Point mutations in a minibinder against a DUF7344 domain-containing protein

The binder covered a surface of the target, a DUF7344 domain-containing protein from Natrialbaceae, formed by helices near both ends of the chain and a C-terminal loop. Leucines, prolines and aromatic residues lay there among charged and polar side chains. Nothing was measured in a laboratory: all structures and outcomes were computed.

Target sequence: MLDLTFQILSNKQRRQLLTKLLESRNDTGVCVPEEVVDEDQQLEEATLELRHRHLPLLEEAQFVEWNSSRHTVERGAKFGEIRPLLRLLTTNPHNLPGEWT

Starting binder sequence: SEKKEELREEFKAARRLMKAMMRALRRRLRNVDDDDEEERRKLRAKIKNLKKLIRFALKIFINIFGDDDEEDREIIRAFRRLLN

Computed backbone of the complex, before any changes:
């Protein structure tokens, strides 16, 4: 559990998704991939990584609930456990240690 | 105020999570095979990175709350103990 939490939070893409969830009103979730992945030339690759690596890990840890048929992600049952650290990571993004940017 | 107290509680909760993460990493480091220098190096790097995050959190806390209140001084000391 705690090893999984460190693994999840050490990846920038997973933190960006969790930050989007933190900033949402939490009653509608976040649309994937549109609200998570930027419209750059890497969109297809980022979408595959989101679906096949990031969402399964986040779901396993219960930080998110993924509805693949509606293409939405909502806060999971254990999202509250990481909320304080996640909020801290997003408060002063310019001063984050390089490994956490 | 209520907002400031909520923020203080969030720092305390973040500290508790980082403490648990540090304990888990140190436990893994103790259990690495003597011959596995690569795994040992990776774990020491993770611990170093977590310490940087703890220092970042502590710096922010001091900026917001200072060290005038005994409760806040206790929180600062608790953060510093994680860096030992």
């Amino acid at each position: 559990m705690l090893d999984l939490t460190f693994q999840i939070l050490s990846n920038k893409q997973r933190r960006q998704l969790l930050t989007k969830l933190l900033e949402s009103r939490n009653d509608t979730g976040v649309c994937v991939p549109e609200e998570v992945v930027d419209e750059d030339q890497q969109l297809e690759e980022a979408t595959l990584e989101l679906r096949h690596r990031h969402l399964p890990l986040l779901e396993e840890a219960q930080f998110v609930e993924w509805n693949s048929s509606r293409h939405t992600v909502e806060r999971g049952a254990k999202f509250g456990e990481i909320r304080p650290l996640l909020r801290l990571l997003t408060t002063n993004p310019h001063n984050l240690p390089g490994e956490w940017t | 105020s209520e907002k400031k107290e909520e923020l203080r509680e969030e720092f305390k909760a973040a500290r508790r999570l980082m403490k648990a993460m540090m304990r888990a990493l140190r436990r893994r480091l103790r259990n690495v095979d003597d011959d596995d220098e690569e795994e040992r190096r990776k774990l020491r790097a993770k611990i170093k990175n977590l310490k940087k995050l703890i220092r970042f959190a502590l710096k922010i806390f001091i900026n917001i709350f200072g060290d005038d209140d005994e409760e806040d001084r206790e929180i600062i000391r608790a953060f510093r103990r994680l860096l030992n």

The 84-residue binder met this surface with two helices. Helix 1 ran past the target's Pro84, Leu85, Arg87 and Leu88 toward its N-terminal residues, while helix 2 faced the target's Phe6 and the loop from Asn92 to Trp100. Each variant was compared with the parent sequence, meaning the best design up to that point.

Where K46I was made, predicted affinity fell. The binder's Lys46, in helix 2, had rested against the target's Phe6, and with isoleucine the complex could not be modelled reliably. A short, branched side chain may have suited the site less well than a flexible one with a polar end, despite the aromatic neighbour. Lysine was retained.

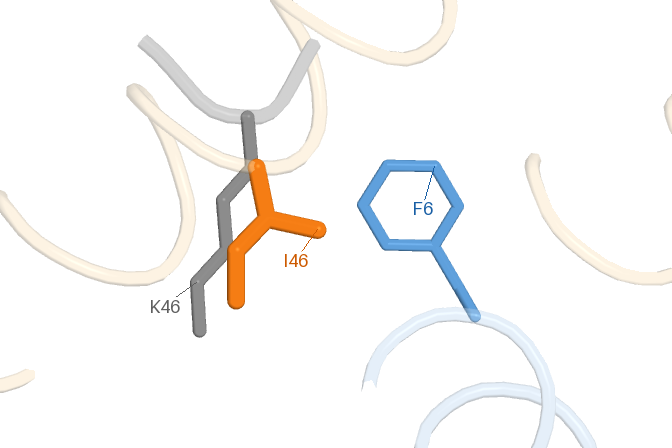
K46I beside the target's Phe6, with the old side chain in gray, the new one in orange and target residues in blue. The close-ups each come from a single predicted structure, whose polar contacts are dashed; the text counts only contacts that most of the models share.

With M21H in place, the binder was predicted to roughly match the parent sequence. Met21 in helix 1 had touched the target's Phe6, and histidine reached both Phe6 and Asp3. Other contacts shifted: the binder's Met18, for example, exchanged the target's Leu85 for Phe6 and Leu88. These changes may have offset one another, and the mutation was not kept.

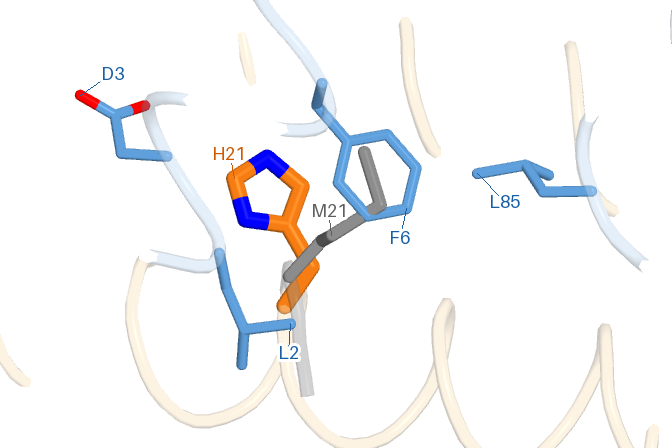
M21H with the target's Leu2, Asp3, Phe6 and Leu85.

The computed binding outcome for E10R was a large loss against the parent sequence. Glu10 in helix 1 had formed a salt bridge with the target's Arg87, and the variant had no dependable bound arrangement. Reversing the charge probably turned attraction into repulsion. The mutation was discarded.

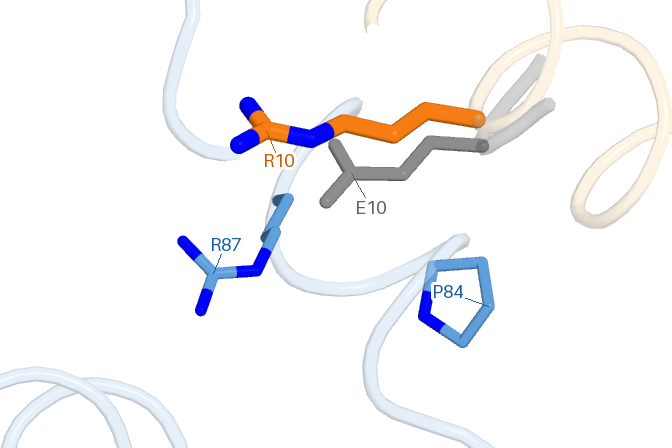
E10R near the target's Pro84 and Arg87.

For E10I, the predicted consequence for complex formation was a loss, and glutamate stayed. The binder's placement was again uncertain. Isoleucine could neither pair with the target's Arg87 nor repel it by charge, which may explain why it cost less than arginine.

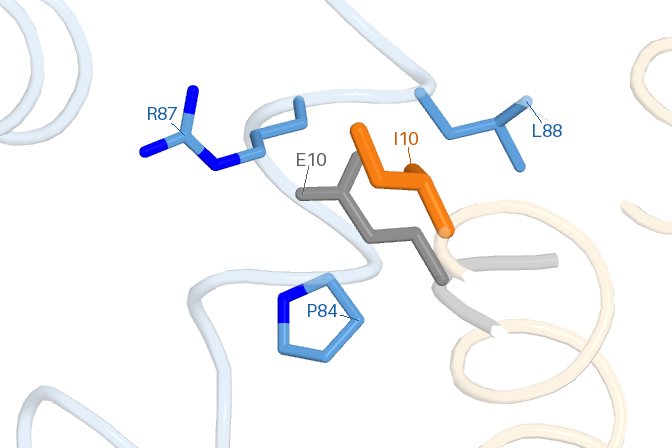
E10I with the target's Pro84, Arg87 and Leu88.

The M18L variant's modelled binding paralleled that of the parent sequence. Methionine and leucine at this helix 1 position both lay against the target's Leu85, suggesting that either could supply the nonpolar surface needed there. The parent sequence was unchanged.

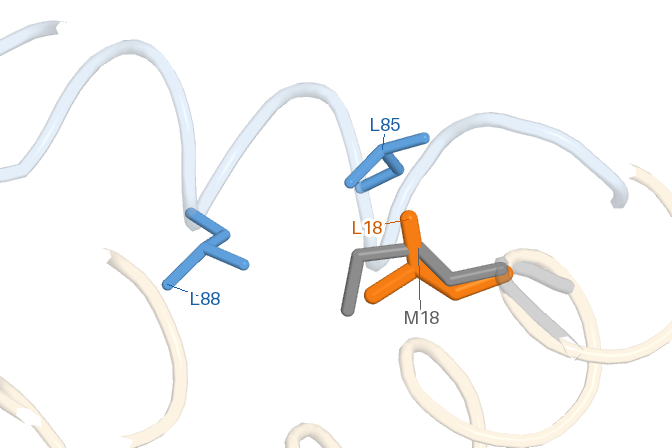
M18L beside the target's Leu85 and Leu88.

When L17Y was introduced, expected affinity declined. Leu17 in helix 1 had nestled against the target's Ile82 and Leu85, whereas the tyrosine variant gave no trustworthy complex. Its larger ring and polar hydroxyl may have fitted poorly against these aliphatic side chains. Leucine was kept.

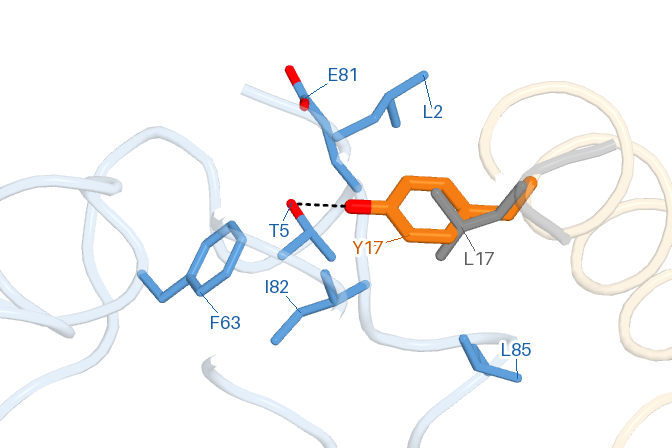
L17Y among target residues including Glu81, Ile82 and Leu85.

With A14H, the binder was predicted to fall far short of the parent sequence, and the mutation was dropped. Ala14 in helix 1 had sat against the target's Pro84, and the variant could not be placed with confidence. A rigid, polar ring was plausibly hard to accommodate where a methyl group had met a nonpolar surface.

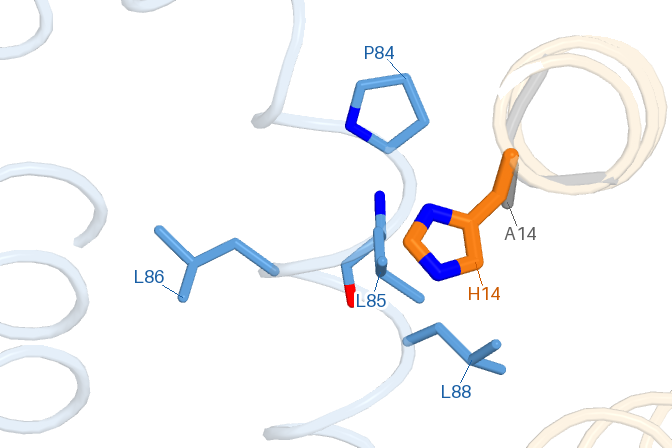
A14H laid onto the parent sequence's pose, with the target's Pro84, Leu85, Leu86 and Leu88.

The predicted binding outcome for N49K, relative to the parent sequence, was a gain. Asn49 in helix 2 had contacted the target's Glu99 and made a backbone hydrogen bond to Trp100. Lysine preserved both, packed against the target's Phe6 and Trp100, and added a hydrogen bond to the Glu99 backbone. The binder's Met21 also reached the target's Thr5. Lysine's length probably let its carbon chain lie along the aromatic rings while its amine found a polar partner. N49K entered the parent sequence.

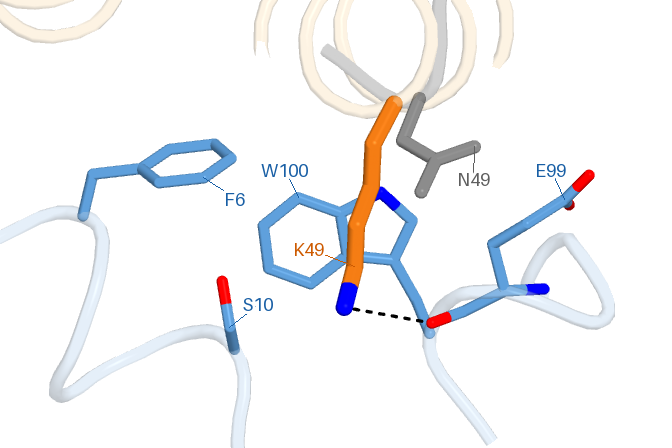
N49K with the target's Phe6, Ser10, Glu99 and Trp100.

A14M made no appreciable difference to predicted complex formation and was not adopted. In the new parent sequence, Ala14 touched the target's Pro84 and Leu85, and methionine extended to Leu88 as well. However, the binder's Phe11, Ala13 and Met18 lost their respective contacts with Leu88, Pro84 and Leu85, so methionine seemed largely to take over its neighbours' packing. Its tolerance suggested that histidine's shape or polarity had mattered more than size, although the two were tried in different backgrounds.

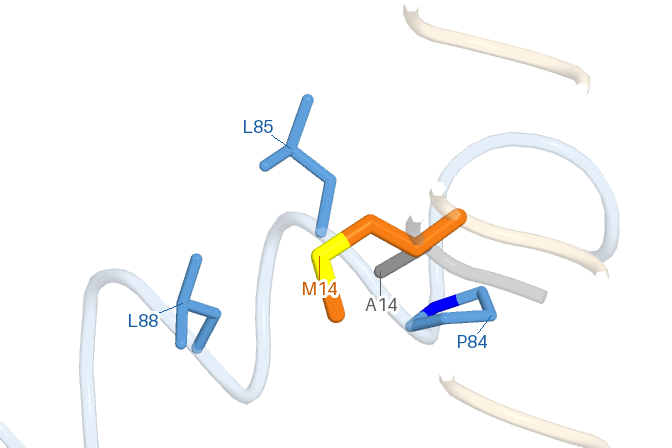
A14M beside the target's Pro84, Leu85 and Leu88.

The F56D variant's computed binding was far weaker than that of the parent sequence. Phe56 in helix 2 had lain against the target's loop at Asn92, Asn95, Leu96 and Pro97, and no reliable complex emerged with aspartate. The mutation removed a broad ring and probably placed a charge in partly nonpolar surroundings. It was rejected.

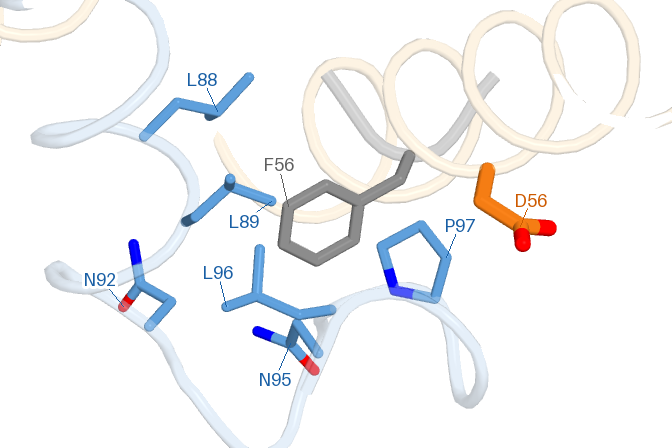
F56D with the target's Leu88, Leu89, Asn92, Asn95, Leu96 and Pro97.

Where F56E was made, predicted affinity also dropped steeply, and the bound geometry was unresolved. Glutamate's extra methylene brought no evident recovery, which pointed to the charge or the missing ring more than to aspartate's short reach. Phenylalanine remained.

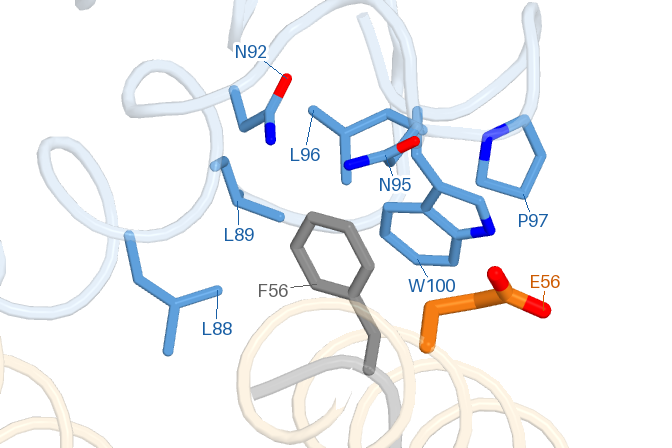
F56E among target residues including Asn92, Leu96, Pro97 and Trp100.

Carrying M18I, the binder was about level with the parent sequence in predicted affinity. Isoleucine maintained the contact with the target's Leu85, as leucine had, while packing was gained and lost elsewhere. The position appeared to accept several nonpolar side chains of similar size. The mutation was not carried forward.

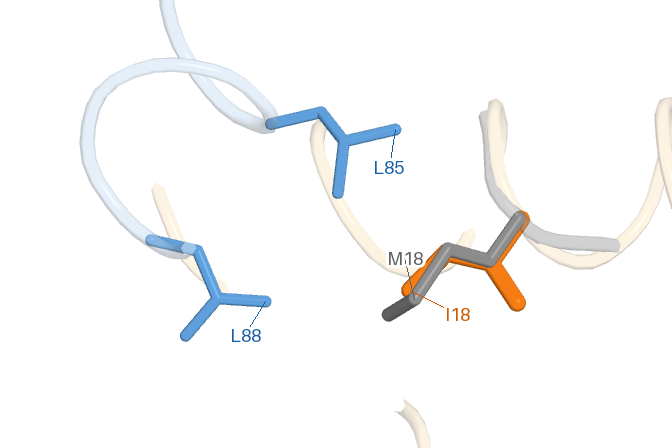
M18I beside the target's Leu85 and Leu88.

The modelled binding outcome for K46Q was a large gain over the parent sequence. Glutamine rested on the target's Phe6 as lysine had. Elsewhere, the binder's Ala14 lost contact with the target's Leu85, and its Arg28 lost a salt bridge to the target's Asp3, so the contacts did not explain the improvement. Removing a positive charge one turn from the binder's new Lys49 may have helped. Isoleucine had also removed that charge, but before Lys49 was present and without glutamine's flexibility or polar end. K46Q joined N49K in the parent sequence.

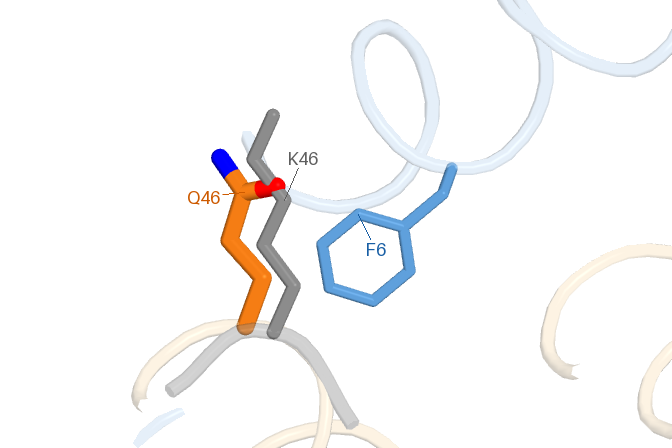
K46Q beside the target's Phe6.

The expected effect of K52R on complex formation was a loss, and lysine was retained. At this helix 2 position, both residues touched the target's Pro97 and formed a salt bridge with Glu99. The unchanged contacts offered no explanation, though arginine's broader charged group may have fitted less comfortably.

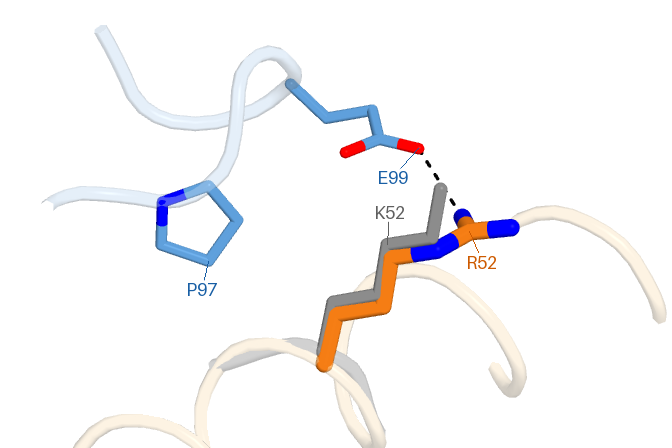
K52R with the target's Pro97 and Glu99.

The F56W variant's predicted binding surpassed that of the parent sequence. Tryptophan kept phenylalanine's contacts with the target's Asn92, Leu96 and Pro97, gave up Asn95, reached Leu88 and Leu89, and formed a hydrogen bond to the His94 backbone. In helix 1, Ala14 regained the target's Leu85 and Leu17 reached Thr5. The indole probably suited this site by spanning the target's helix and loop while offering a hydrogen bond donor that phenylalanine lacked. F56W was carried forward.

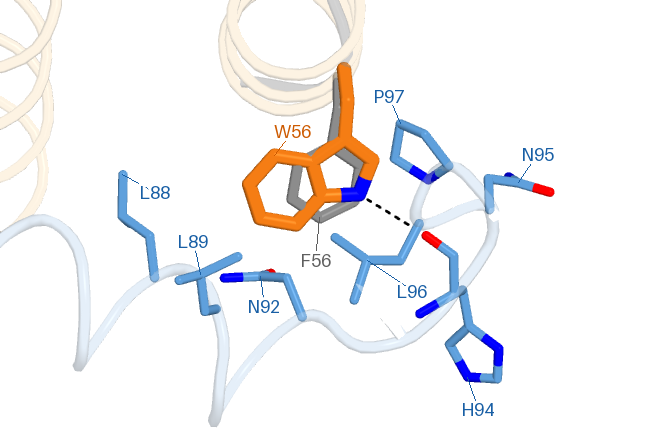
F56W among target residues including Leu88, Leu89, Asn92, His94, Leu96 and Pro97.

With A13S, computed affinity was essentially preserved. Alanine and serine at this helix 1 position both touched the target's Pro84, and the added hydroxyl brought no apparent benefit. Alanine stayed.

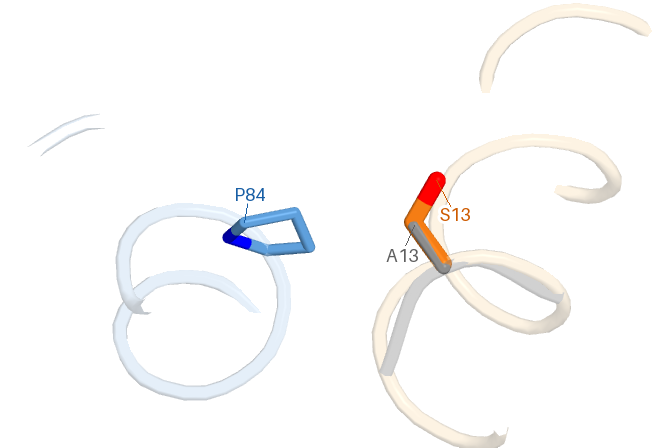
A13S beside the target's Pro84.

The best design overall combined N49K, K46Q and F56W. It was predicted to bind far better than the starting binder, and its interface was modelled with confidence.

Final binder sequence: SEKKEELREEFKAARRLMKAMMRALRRRLRNVDDDDEEERRKLRAQIKKLKKLIRWALKIFINIFGDDDEEDREIIRAFRRLLN

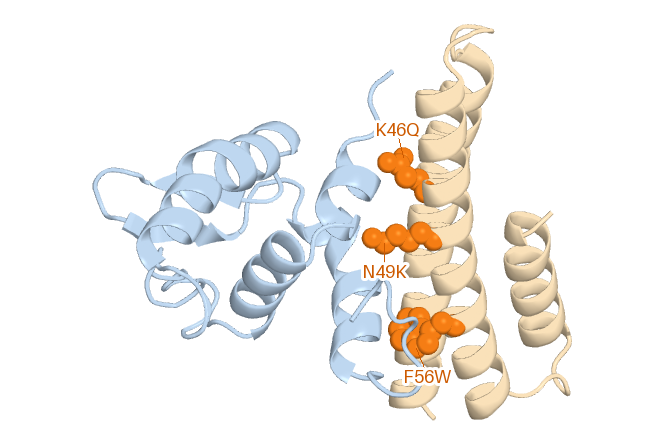
The whole final complex, with the target in pale blue, the binder in pale orange and the side chains from K46Q, N49K and F56W as orange spheres.

On helix 1, the predictions favored an acidic residue at binder position 10, opposite the target's Arg87, followed by mostly nonpolar side chains over the target's Ile82, Pro84, Leu85 and Leu88. These included leucine at position 17 and alanine or methionine at 14. Position 18 accepted methionine, leucine or isoleucine, while 13 tolerated serine and 21 histidine.

On helix 2, they favored glutamine at position 46 against the target's Phe6, lysine at 52 paired with Glu99, and a large aromatic residue at 56, preferably tryptophan, between the target's helix and loop. Lysine was preferred at 49, where it combined aromatic packing with hydrogen bonds to the target's Ser10 and Glu99 backbones in the final model, despite the like charge of the target's Arg15 nearby. The predictions weighed most heavily against arginine at binder position 10, histidine at 14 and acidic residues at 56, and also disfavored isoleucine at 10 or 46, tyrosine at 17 and arginine at 52.